# Designing a minibinder against a Clostridium DUF6514 family protein

Target sequence: MLLNREVTTQYSHNSERKYIYRITEDLLDGIKEYGIEVIREDKSEGIITRCVREEVKHISSKKEWVFQILSILSRNEVSPIHLVDVIGEYMDSSSCLV

Starting binder sequence: SRRRRRREEEEEEEDYPTFYRRVEFLSRIYIQRYIRVRSAAEFRRLADEVLERVLERKRERPSESRREVRLFLIRLIQELARAR

Every structure and binding outcome here is computed rather than measured.

## Design 1

Problem: Binder R70, in helix 4, forms a salt bridge with target D92, hydrogen-bonds to the G88 backbone and lies against E89. Is R70->K predicted to improve on the starting design, our first reference?

Solution: No, it is a large step backward, with no dependable binding pose. Lysine keeps the charge, so arginine's reach and branched hydrogen-bonding head probably matter too.

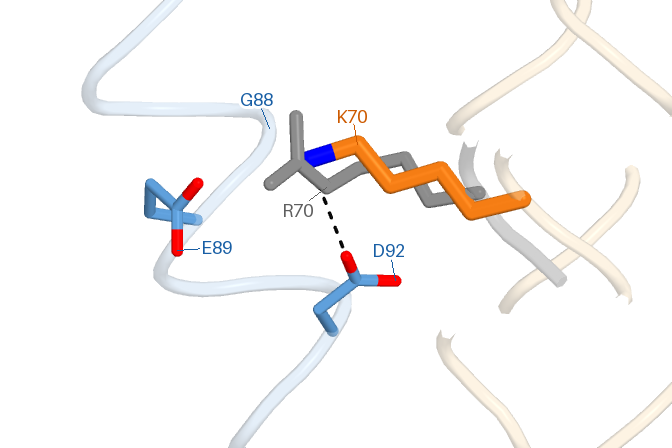
R70->K beside target G88, E89 and D92, with the old side chain gray, the new one orange and target residues blue. The close-ups each come from a single predicted structure, whose polar contacts are dashed; a bond that most other predictions lack is treated as absent in the text.

## Design 2

Problem: Binder T18, in helix 2, only grazes target L97. Is any binding penalty expected from T18->W?

Solution: Yes, a heavy one. Tryptophan rests on target M91 and L97, and binder R66 gains a hydrogen bond to the target's S94 backbone. These added contacts leave the loss unexplained.

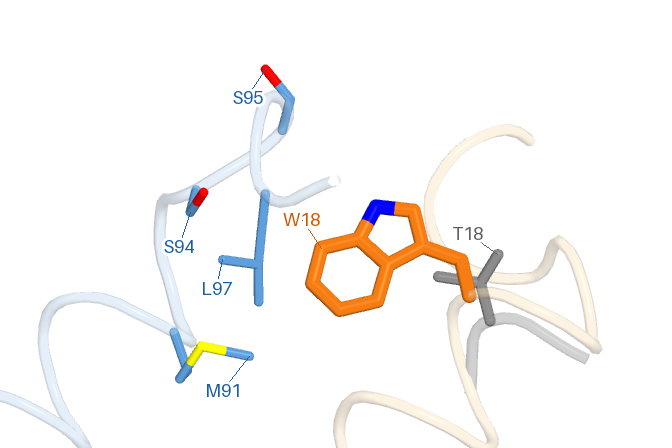
T18->W near target M91, S94 and L97.

## Design 3

Problem: Binder I29, in helix 2, sits against target V56 and I87. Would I29->L count as affinity-maturing in the prediction?

Solution: Yes, and it becomes the reference. Leucine keeps both partners and reaches target V84, suggesting that its branching suits this hydrophobic patch.

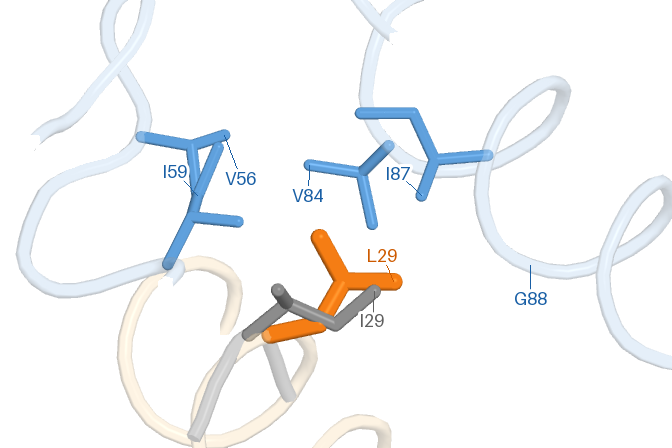
I29->L among target V56, V84 and I87.

## Design 4

Problem: Binder L29 now nestles among target V56, V84 and I87. Is the L29->Y variant predicted to bind less well than the reference?

Solution: Yes, much less well, and its placement is uncertain. A rigid ring with a polar tip is probably a poor match for this aliphatic patch.

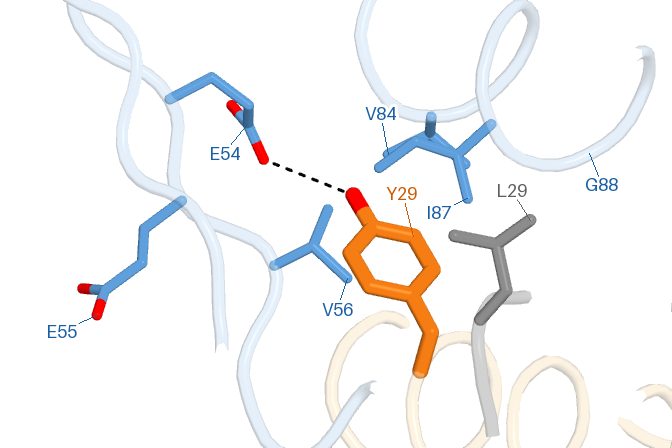
L29->Y near target V56, V84 and I87.

## Design 5

Problem: Binder F25, in helix 2, touches target I59, I87 and M91. Binder R28 pairs with target E33 and the H58 backbone, while R70 holds G88, E89 and D92. Is F25->Y/R28->G/R70->H a predicted improvement?

Solution: No, it falls far behind, with no reliable pose. Both salt-bridging arginines disappear and a hydroxyl enters a greasy site, but the blame cannot be divided among the swaps.

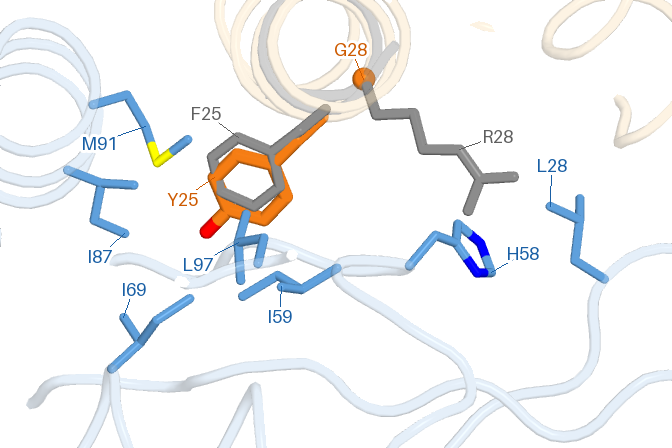
F25->Y/R28->G laid onto the reference pose, near target H58, I59, I87 and M91.

## Design 6

Problem: Binder F25 covers the target's hydrophobic I59, I87 and M91. Does F25->L carry a predicted binding penalty?

Solution: None; it is a bonus, and this is the new reference. Leucine keeps I59 and M91 but gives up I87, while binder R21 shifts from target V98 to W65. A smaller side chain may let the helix settle more comfortably.

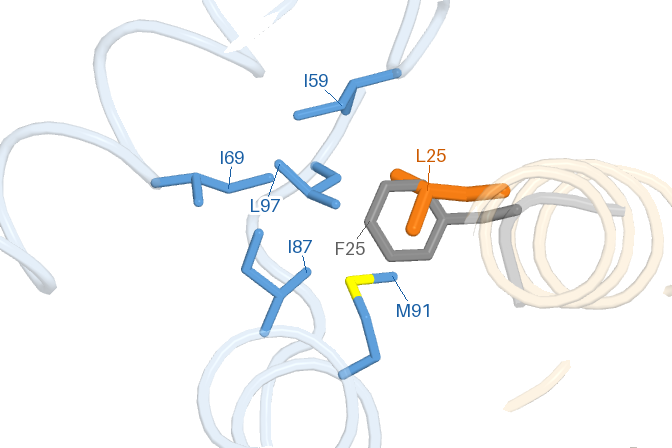
F25->L beside target I59, I87 and M91.

## Design 7

Problem: In binder helix 3, A40 brushes target L28 and D29, and R44 forms a salt bridge with D29. Binder R70 bridges to target D92. Would A40->I/R44->Q/R70->Q be expected to mature affinity?

Solution: No, predicted affinity erodes sharply and no convincing pose remains. Removing the charges facing both aspartates is a plausible cause, though added bulk at position 40 could contribute.

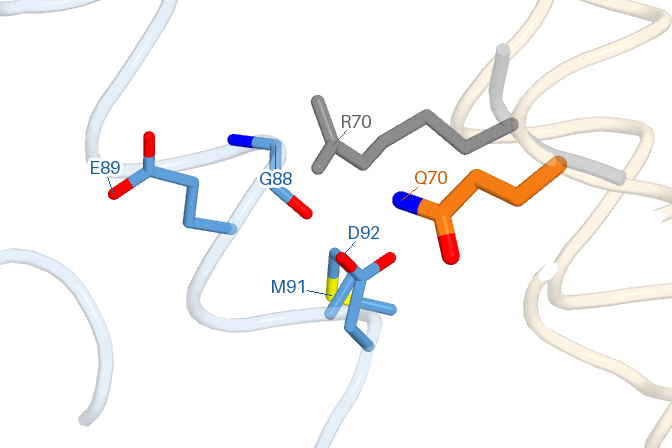
R70->Q laid onto the reference pose, near target G88, E89 and D92.

## Design 8

Problem: Binder R21, in helix 2, leans on target W65. Is the R21->M variant modelled to bind less well?

Solution: No, about as well, so the reference stays. Methionine touches target W65 and K62, and binder R66 picks up target S94. A long, flexible chain seems sufficient here, even uncharged.

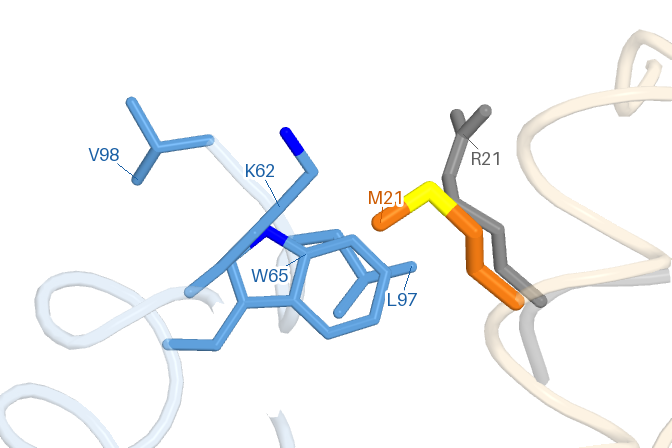
R21->M near target K62 and W65.

## Design 9

Problem: Binder R22, in helix 2, lies against target M91. Is R22->L predicted to beat the reference?

Solution: No, it is a major step backward, without a trustworthy pose. The M91 contact alone does not explain this. Arginine's length or its charge, near an acidic stretch of the target, may matter.

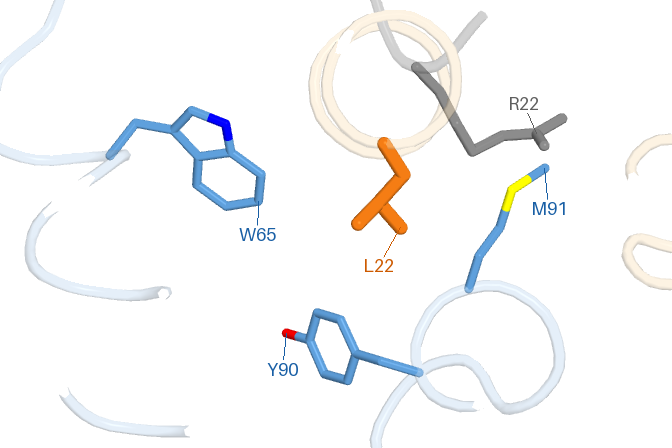
R22->L near target Y90 and M91.

## Design 10

Problem: In binder helix 2, L25 touches target I59 and M91, and L29 touches V56, V84 and I87. Binder Q32 rests on target K57 and hydrogen-bonds to its backbone. Is any binding penalty predicted for L25->V/L29->I/Q32->N?

Solution: None; it is a gain, and all three swaps enter the reference. Valine and isoleucine keep their predecessors' partners, while asparagine retains the hydrogen bond and adds target V56. Binder R21, R44 and R66 also gain target L97, L28 and S94, respectively. Shorter side chains at 25 and 32 may allow closer seating, but no swap can be credited alone.

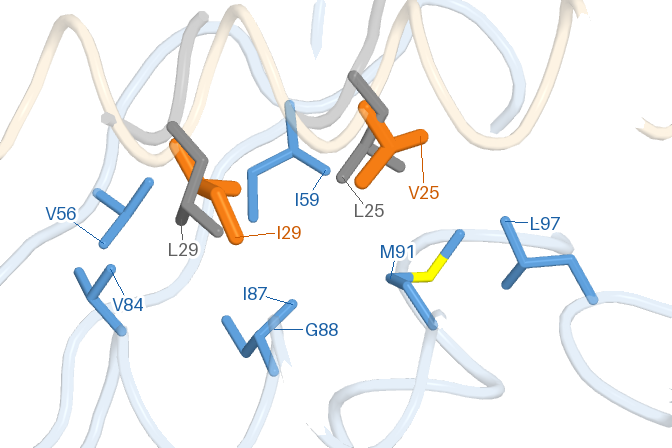
L25->V/L29->I among target V56, I59, V84, I87 and M91.

## Design 11

Problem: Binder R28 bridges to target E33, hydrogen-bonds to the H58 backbone and touches I59. Binder Y30 meets target V84, and N32 meets V56 and K57. Would R28->K/Y30->F/N32->D mature affinity in the model?

Solution: No, it erodes it badly, leaving the pose unresolved. Each swap looks conservative, yet each removes hydrogen-bond donors, which may matter against the target's backbone. Their separate effects are unknown.

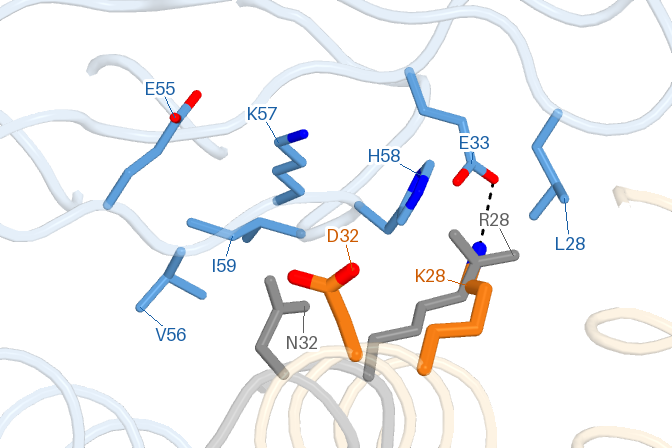
R28->K/N32->D near target E33, V56, K57 and H58.

## Design 12

Problem: Binder R21 now touches target W65 and L97 and hydrogen-bonds to the L97 backbone. Is the R21->I variant expected to bind less well?

Solution: Yes, far less well. Isoleucine keeps only W65, and probably lacks the reach and flexibility of arginine or methionine. Methionine, however, was tested against an earlier reference.

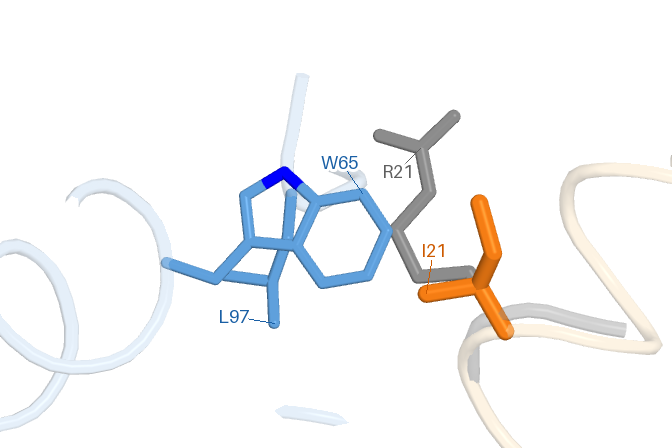
R21->I beside target W65 and L97.

## Design 13

Problem: Binder E11, in a loop, has no steady target contact. Binder F43, in helix 3, touches target H58, and R66, in helix 4, touches D92 and S94. Is E11->G/F43->W/R66->F a predicted improvement?

Solution: No, it is a large setback. G11 remains uninvolved, W43 only skims target L28, and F66 moves to M91. Binder R22 gains target C96 and hydrogen bonds to the M91 and D92 backbones, but binder N32 and R44 lose packing against target K57 and L28. The interface may have shifted unfavorably, with no single swap identifiable as the cause.

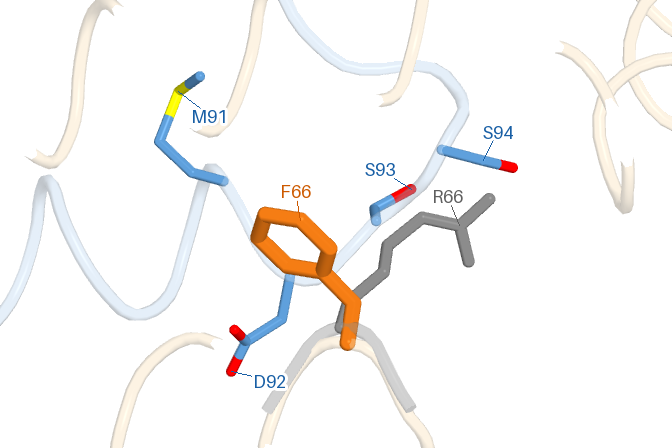
R66->F near target M91, D92 and S94.

## Design 14

Problem: Binder R21 spans target W65 and L97, hydrogen-bonding to the latter's backbone. Does R21->F bring a computed binding penalty?

Solution: Yes, a steep one. The ring meets target S60, K62 and W65 but abandons L97. Binder R67 gains a salt bridge to target D92, while R66 loses S94. Like isoleucine, phenylalanine seems a poor substitute for a long, flexible chain.

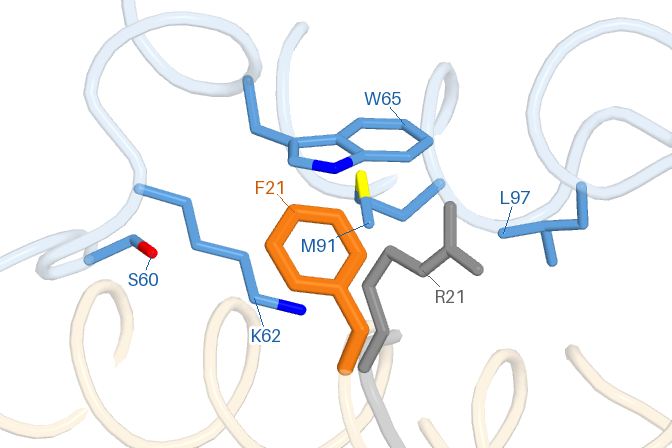
R21->F near target S60, K62, W65 and L97.

## Design 15

Problem: Binder I29 fits against target V56, V84 and I87. Would I29->W be predicted to mature affinity?

Solution: No, predicted affinity drops greatly. Tryptophan adds target I59, I69 and L83, but binder R21 loses target L97 and R66 loses S94. As with tyrosine, the ring may be too bulky, here apparently unsettling contacts farther away.

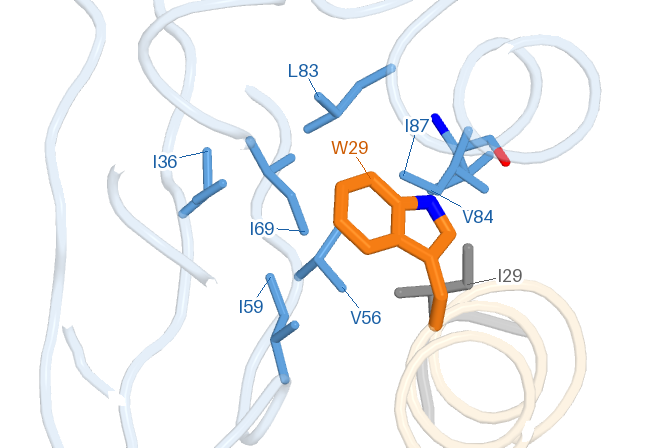
I29->W among target V56, I59, I69, L83, V84 and I87.

## Design 16

Problem: Binder R70 still engages target G88, E89 and D92. Is the R70->N variant predicted to bind less well?

Solution: Yes, much less well, with no credible pose. Asparagine is short and neutral, so it presumably cannot replace the D92 salt bridge. Together with the lysine result, this points to a need for arginine itself.

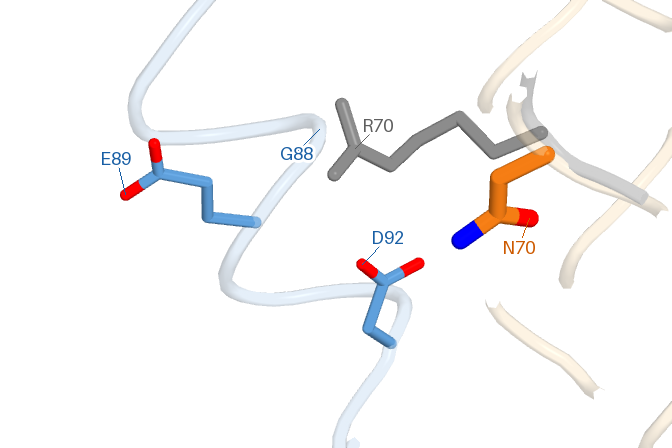
R70->N laid onto the reference pose, near target G88, E89 and D92.

## What this target wants from a binder

The best overall is design 10, which has a confidently modelled interface and is predicted to bind far better than the start. Its net changes are F25->V/Q32->N, since position 29 returns to isoleucine.

Final binder sequence: SRRRRRREEEEEEEDYPTFYRRVEVLSRIYINRYIRVRSAAEFRRLADEVLERVLERKRERPSESRREVRLFLIRLIQELARAR

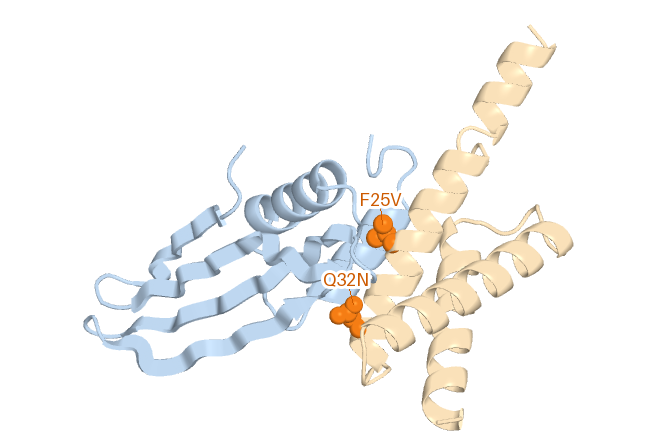
The final complex, with the target pale blue, the binder pale orange and side chains that differ from the start as orange spheres.

The predictions favor modest aliphatic side chains at the center of binder helix 2: valine or leucine at 25, facing target I59 and M91, and isoleucine or leucine at 29, facing V56, V84 and I87. Binder L26 and Y30 flank this core, and asparagine at 32 offers a hydrogen bond to the target's K57 backbone.

Around the core, they favor keeping arginines. The evidence is strongest for binder R70, facing target G88 and D92, and also supports R22 against M91. Binder position 21 appears to need a long, flexible chain beside target W65, with arginine also reaching L97. Binder R28, R44 and R66, facing target E33, D29 and D92 respectively, are prudent to keep, though each was changed only alongside other swaps.

The predictions disfavor tryptophan at binder position 18, aromatic rings at 21 and 29, isoleucine at 21, leucine at 22 and even lysine at 70. Against this target, a close fit appears to count for more than extra contacts from a larger side chain.